The target is a (2Fe-2S) ferredoxin domain-containing protein from Eubacteriales.

Target sequence, possibly a single domain: MRISVCVGSSCHLKGSYDVIEGFKKLIEEYGVEQEVGLEASFCLGHCAEGVTIKIDDEIVTGLKGDNVRKVFEERVLPEVRK

Starting antibody Fv, with heavy (H:) and light (L:) chains each numbered sequentially: VH: EVQLVESGGGLVQPGGSLRLSCAASGYTDSDDYMHWVRQAPGKGLEWVARVLLSSITPSYNQKFKGRFTLSVDNSKNTAYLQMNSLRAEDTAVYYCARDFLLWWGQGTLVTVSS VL: DIQMTQSPSSLSASVGDRVTITCRSSQSVRIIYGLYGLHWYQQKPGKAPKLLIYTADLLVSGVPSRFSGSGSGTDFTLTISSLQPEDFATYFCSQDYDYRTTFGQGTKVEIK

In silico complex, binder last:
Amino acid sequence: MRISVCVGSSCHLKGSYDVIEGFKKLIEEYGVEQEVGLEASFCLGHCAEGVTIKIDDEIVTGLKGDNVRKVFEERVLPEVRK
Amino acid sequence: EVQLVESGGGLVQPGGSLRLSCAASGYTDSDDYMHWVRQAPGKGLEWVARVLLSSITPSYNQKFKGRFTLSVDNSKNTAYLQMNSLRAEDTAVYYCARDFLLWWGQGTLVTVSS
Amino acid sequence: DIQMTQSPSSLSASVGDRVTITCRSSQSVRIIYGLYGLHWYQQKPGKAPKLLIYTADLLVSGVPSRFSGSGSGTDFTLTISSLQPEDFATYFCSQDYDYRTTFGQGTKVEIK
């Protein structure tokens, strides 16, 4: 499973570093380093409301540092832990 | 998709001036930096300057100390590098780049020679 | 300015080899937890540089997975796990931690 975080200039200004930090911490916390890969992307679009990410082929918008855990636990963890 | 095209390079004598242009097409984002990076023949990369396009706020590599000036015409999606008092060591390919140096133009060659 | 020193300056390797290139910064480039303002580029002759690795260890989407980055503090490594013919190029590290980008001197990778 792959999470791509938008690091383009618009998403950077909306806090892409905090989102990356959050996912790095959660991947370590849940011990899923072998199941979840984290990468950077520069052109996902939809950055008006927050940071945009892609989970495999799905675009997810509106991320910030304070909702990263919710997104990870709802969209990523169930697919990894089944 | 962003495309960047540099122009304005050429042959100039020492002490002369040139103005380079970087025209952007496709996707544009006002919350972006535009950079100039140069590379002397057979040498490494050297950052020259950047400008935040939304506020037209430039920052310069101090090495060039007042010889180079950035400007922007947002109505044309074009940034400019004015280079004055050129020296032989300014001979290089000059690239423009955007999006944290992800998108690069093809470069324009500046040759400073008698 | 933060100086970036690469090692080696050049190397020759065969297709299939594991290649490592190191980059050392003159001071820490740590932004926050697990994030470093250090990036890796590939440049082929006559072409503009191409970004491979963002913030030390994040692979840029679309870059082959044989490329990886690691390191912390002042010491960073780019690894090519199995060298391919298209990987002969010059590789640069850069930092943008202090708002003034500086580049390493480059490492030329030649295929035997």

Every structure and effect described here is a computed prediction, and no binding was measured.

Problem: Can you say whether the starting design is predicted to attach better after L:L35V, in CDR-L1?

Solution: Yes, it is predicted to attach far better. Like L:Leu35, the valine packs against Tyr17 and Ile20 on a target helix (unprefixed residues are always the target's), while nearby L:Tyr33 gains contact with Lys24. A shorter hydrophobic side chain may let the loop settle more comfortably, though the contacts hardly explain so large a gain. This design becomes the baseline, the best so far, on which the next trial builds.

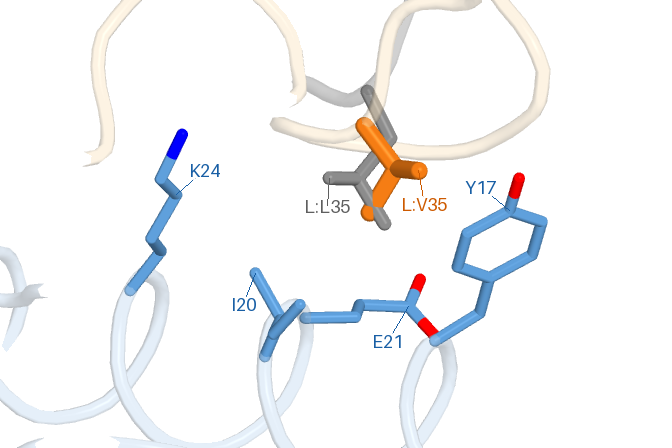
L:L35V near Tyr17, Ile20, Glu21 and Lys24, with the old side chain gray, the new one orange and target residues blue. These views use one predicted model apiece and draw its polar contacts as dashes; the text counts only contacts that most of the models share.

Problem: Do H:D29E, in CDR-H1, and L:Y54E, in the framework, together make a better or a worse predicted binder?

Solution: A far worse one, by prediction, so the baseline stays. H:Asp29 only grazes Ser10, and its replacement makes no lasting contact. L:Glu54 still lies against Val7 and Ala40, as the tyrosine does. Placing a charge against these nonpolar residues is probably costly, but the trial cannot separate the two substitutions.

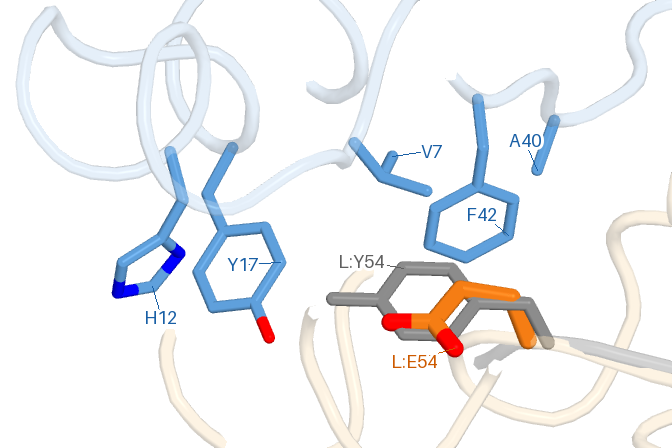
L:Y54E with target Val7, Tyr17, Ala40 and Phe42.

Problem: Does L:Y54L bring about stronger predicted binding than the baseline?

Solution: No, modelled binding is about level, and the substitution is not kept. Leucine preserves the packing on Val7 and Ala40, while H:Trp103 gains contact with Cys43 and L:Ser61 hydrogen-bonds to Glu39. At this stage a hydrophobic side chain seems sufficient here, even without a ring.

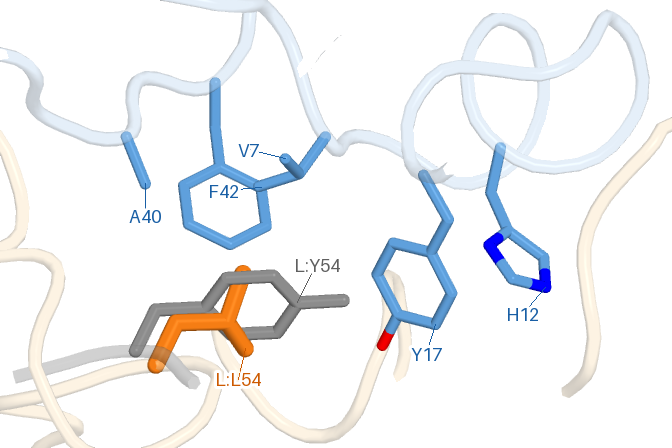
L:Y54L with target Val7, Tyr17, Ala40 and Phe42.

Problem: Should you worry that L:V35W might harm predicted binding?

Solution: Yes, binding is predicted to worsen greatly. L:Val35 rests on Tyr17 and Ile20, but with tryptophan the complex cannot be placed reliably, so its contacts are unknown. The order of valine, leucine and tryptophan suggests a tight space that penalizes bulk. Valine stays.

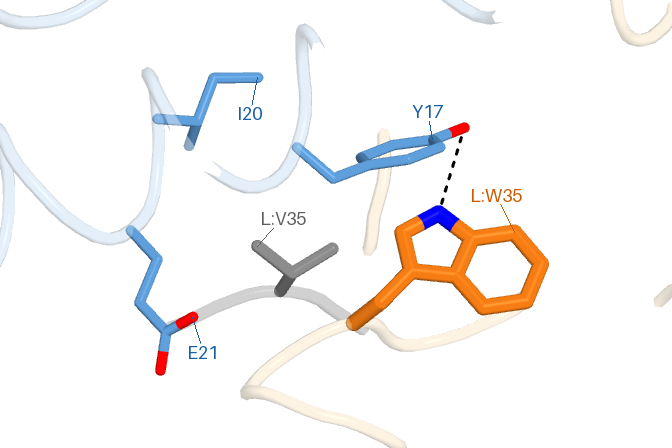
L:V35W with target Tyr17, Ile20 and Glu21.

Problem: After H:F100R, in CDR-H3, is the binder expected to attach better than before?

Solution: Yes, it is expected to attach better. H:Phe100 packs on Ser9 and His12. Arginine keeps the His12 packing and adds hydrogen bonds to His12 and Tyr17, and L:Tyr54 now bonds to Tyr17 too. A long, flexible side chain with a polar tip appears to suit this polar patch better than a ring. The substitution joins the baseline.

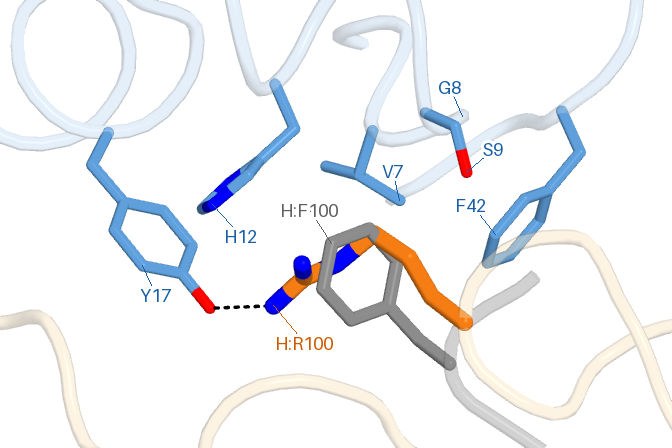
H:F100R with target Ser9, His12 and Tyr17.

Problem: Is the predicted binder better or worse with H:L102A, in CDR-H3, and L:I32R, in CDR-L1?

Solution: It is predicted to be better, and both substitutions are carried forward. L:Arg32 keeps isoleucine's packing on Tyr17 and Glu21 and adds a salt bridge to Asp18, a natural match for this acidic stretch of helix. H:Ala102 still touches Phe42, and H:Trp103 now reaches it too, perhaps because alanine leaves room. Neither substitution can be credited alone.

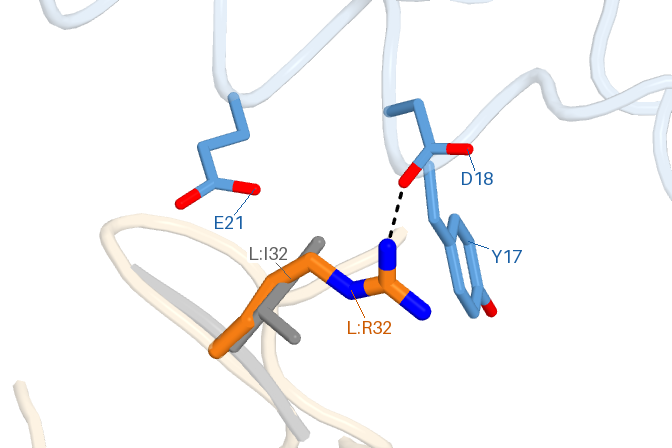
L:I32R with target Tyr17, Asp18 and Glu21.

Problem: Does L:R32W give stronger modelled binding than the baseline?

Solution: No, modelled binding weakens greatly, so arginine stays. Tryptophan packs on Tyr17, Asp18 and Glu21 and hydrogen-bonds to Asp18, but the salt bridge is gone. H:Arg100 also loses its Ser9 packing and its bond to His12. The acidic surface seems to prefer a positive charge, and the bulky ring may disturb the wider fit.

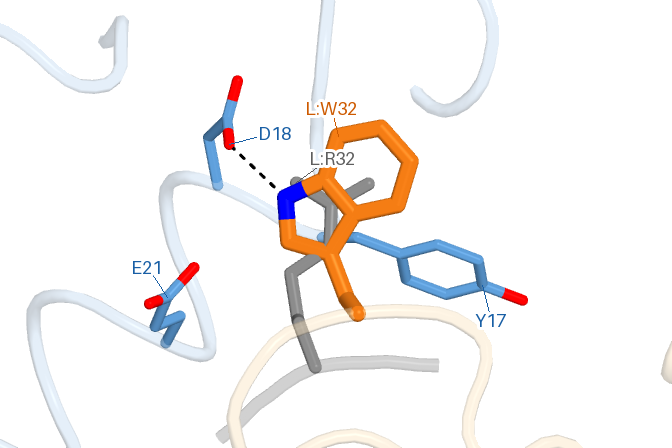
L:R32W with target Tyr17, Asp18 and Glu21.

Problem: Is there reason to fear that H:D99N, in CDR-H3, damages predicted binding?

Solution: No, it seems to leave predicted binding alone. Asparagine keeps aspartate's hydrogen bond to the Ser9 backbone, and both bonds to and packs on Phe42, while H:Trp103 loses its Phe42 contact. The negative charge thus looks dispensable. With no net gain, the baseline is unchanged.

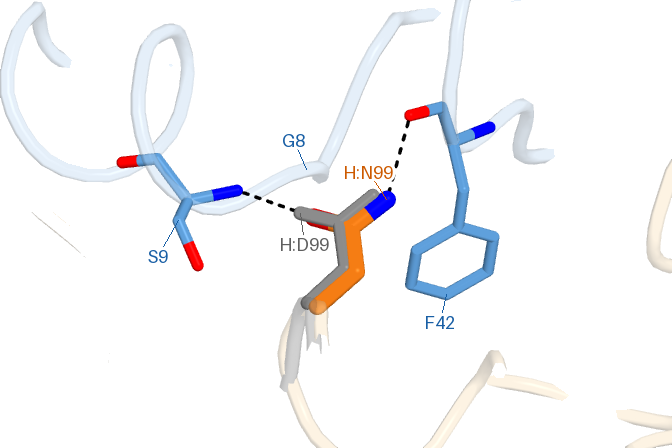
H:D99N with target Gly8, Ser9 and Phe42.

Problem: Can you tell whether L:G37E, in CDR-L1, improves predicted attachment?

Solution: No, predicted attachment is about as before, and glycine stays. L:Gly37 has no stable target contact, whereas glutamate packs on Tyr17 and hydrogen-bonds to it. However, L:Ile31 loses its contact with that residue. Tyr17 already has several partners, so another may add little.

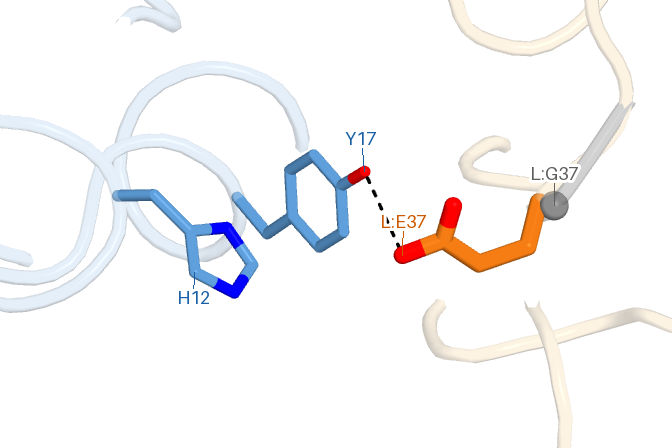
L:G37E with target His12 and Tyr17.

Problem: Do L:Y54R and L:L59R, the latter in CDR-L2, yield a better or a worse predicted binder?

Solution: A worse predicted binder, so neither is kept. In this baseline L:Tyr54 packs on Val7, Tyr17, Ala40 and Phe42 and bonds to Tyr17; arginine retains only Val7. L:Arg59 preserves leucine's backbone hydrogen bond with Ala40 but brings a positive charge close to Arg2. Lost packing and repulsion could each contribute.

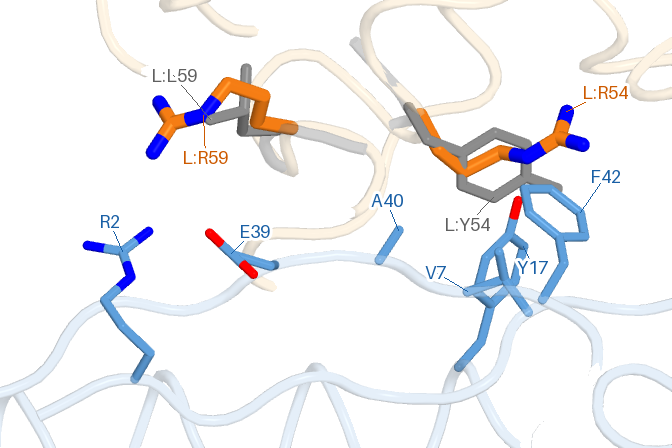
L:Y54R and L:L59R with target Arg2, Val7, Tyr17, Ala40 and Phe42.

Problem: Does L:I31V, in CDR-L1, strengthen computed binding relative to the baseline?

Solution: No, computed binding matches the baseline, which is retained. Valine packs on Tyr17 just as isoleucine does, suggesting that the extra carbon contributes little.

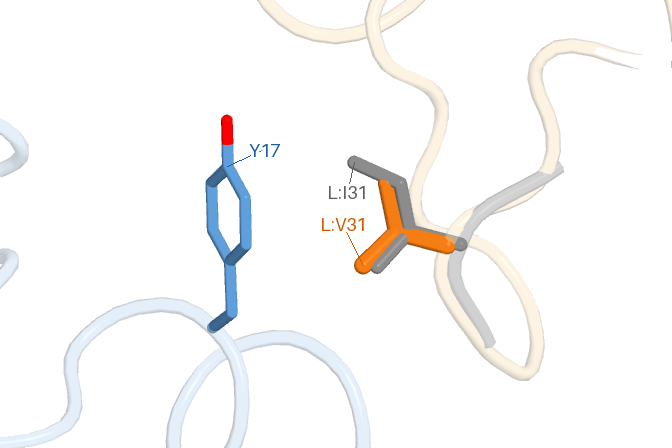
L:I31V with target Tyr17.

Problem: Should combining L:Y33P and L:G37E, both in CDR-L1, raise concern for predicted binding?

Solution: No, predicted binding appears unaffected, and the baseline stands. L:Tyr33 packs on Glu21, Lys24 and Lys25 and hydrogen-bonds to Glu28, while proline touches only Glu21. L:Glu37 again packs on and bonds to Tyr17. Since L:G37E alone is neutral, the tyrosine's contacts seem less important than they look, although compensation is possible.

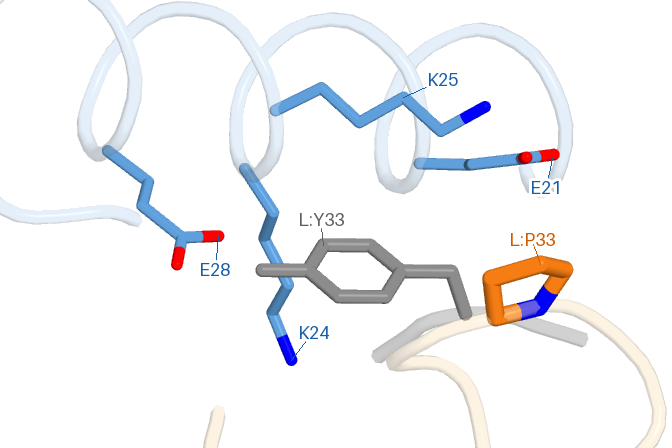
L:Y33P with target Glu21, Lys24, Lys25 and Glu28.

Problem: With H:D31N, in CDR-H1, is the binder predicted to attach better?

Solution: No, the prediction is much as before, so aspartate stays. Both side chains pack on Leu13, a contact that probably depends on their similar shape more than on charge.

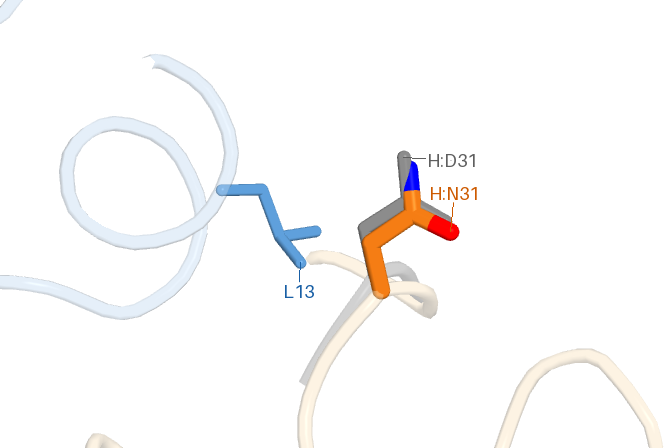
H:D31N with target Leu13.

Problem: Does L:D98S, in CDR-L3, make the modelled binder better or worse?

Solution: Neither; the modelled binder stays comparable, and the substitution is dropped. Neither aspartate nor serine holds a contact with the target. Elsewhere L:Ser61 loses its hydrogen bond to Glu39, with no evident cost.

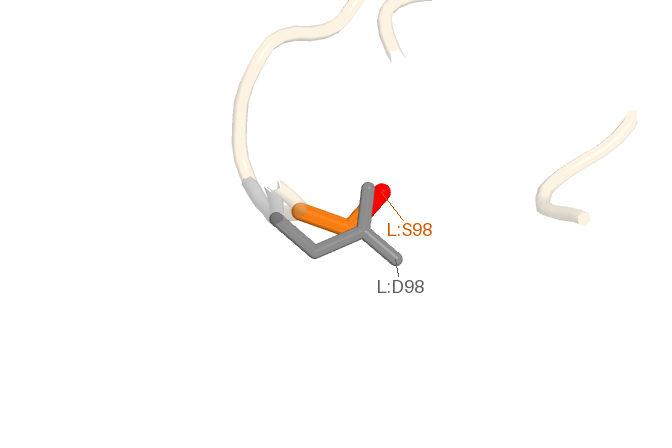
L:D98S, with no target residue near enough to be drawn.

Problem: Does H:R100Y bring about stronger predicted binding than the baseline?

Solution: No, predicted binding weakens, and arginine is retained. Tyrosine reproduces the packing on Ser9 and His12 and the hydrogen bond to His12, but L:Tyr54 loses its bond to Tyr17. With both phenylalanine and tyrosine faring worse, arginine's flexibility or charge may matter more than the His12 bond itself.

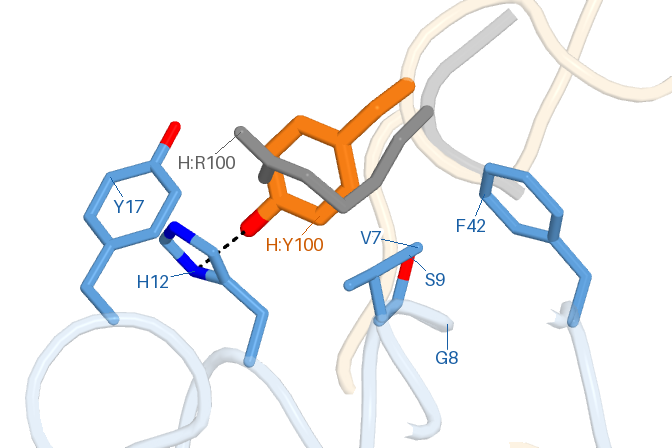
H:R100Y with target Ser9, His12 and Tyr17.

Problem: Need you worry that pairing H:D99N with L:G34S, in CDR-L1, hurts predicted binding?

Solution: No, predicted binding holds about steady, and the baseline remains. H:Asn99 again keeps the Ser9 backbone bond and packs on Phe42. L:Ser34 retains glycine's backbone hydrogen bond to Lys24 and adds one to Glu21. L:Tyr33 trades its packing on Glu21 and Lys24 for a backbone bond to Glu21, so gains and losses may cancel.

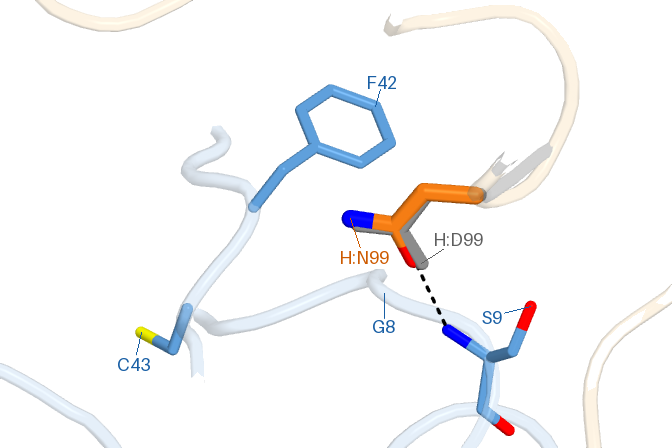
H:D99N with target Gly8, Ser9, Phe42 and Cys43.

Problem: Can you say whether the binder is expected to attach better after L:L58Y, in CDR-L2?

Solution: No, it is expected to attach far less well, so leucine stays. L:Leu58 sits between Ile20 on the helix and Leu38, Glu39 and Ala40 on a target strand. Tyrosine keeps Ile20 and Leu38 and reaches Lys24 but loses Glu39 and Ala40, while L:Val60 loses Phe42. The larger ring probably fits this groove poorly and shifts the loop.

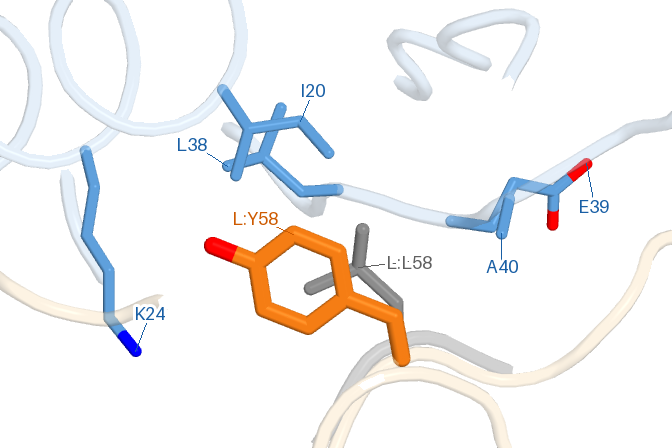
L:L58Y with target Ile20, Lys24, Leu38, Glu39 and Ala40.

The best design overall carries H:F100R, H:L102A, L:I32R and L:L35V. It is predicted to bind far better than the start, with a confidently modelled interface.

Final sequence: VH: EVQLVESGGGLVQPGGSLRLSCAASGYTDSDDYMHWVRQAPGKGLEWVARVLLSSITPSYNQKFKGRFTLSVDNSKNTAYLQMNSLRAEDTAVYYCARDRLAWWGQGTLVTVSS VL: DIQMTQSPSSLSASVGDRVTITCRSSQSVRIRYGVYGLHWYQQKPGKAPKLLIYTADLLVSGVPSRFSGSGSGTDFTLTISSLQPEDFATYFCSQDYDYRTTFGQGTKVEIK

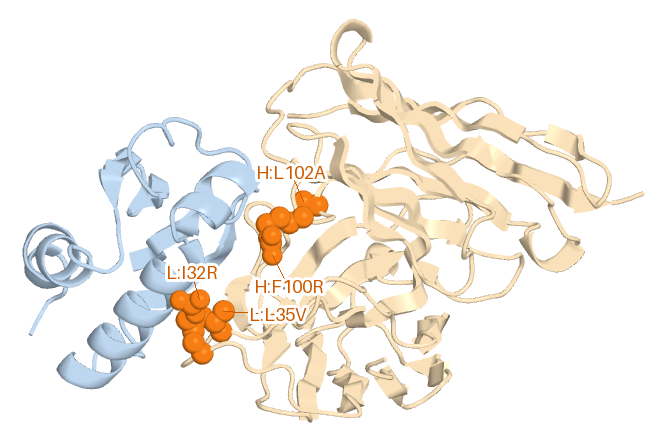
The final complex, with the target pale blue, the binder pale orange and side chains that differ from the start as orange spheres.

Along the target helix, the predictions favor a small hydrophobic residue at L:35, against Tyr17 and Ile20, and arginine at L:32, paired with Asp18. At H:100 they favor arginine over aromatic rings, beside Ser9 and His12. Between helix and strand they favor leucine at L:58, with a largely hydrophobic residue at L:54, where tyrosine serves and leucine matches it in an earlier baseline.

Phe42 is covered by H:Ala102, H:Trp103, L:Leu51, L:Tyr54 and L:Val60, though alanine's own contribution is not isolated. The model also keeps backbone hydrogen bonds from L:Leu59 and L:Ser61 to Ala40, and a salt bridge from L:Asp57 to Lys24, none of which is tested separately. Positions H:31, H:99, L:31, L:33, L:34, L:37 and L:98 tolerate the substitutions tried without predicted gain.

The predictions weigh most heavily against bulky aromatic residues at L:32, L:35 and L:58. Less certainly, because the evidence comes from paired substitutions, they also disfavor either charge at L:54 and a positive charge at L:59, near the target's Arg2.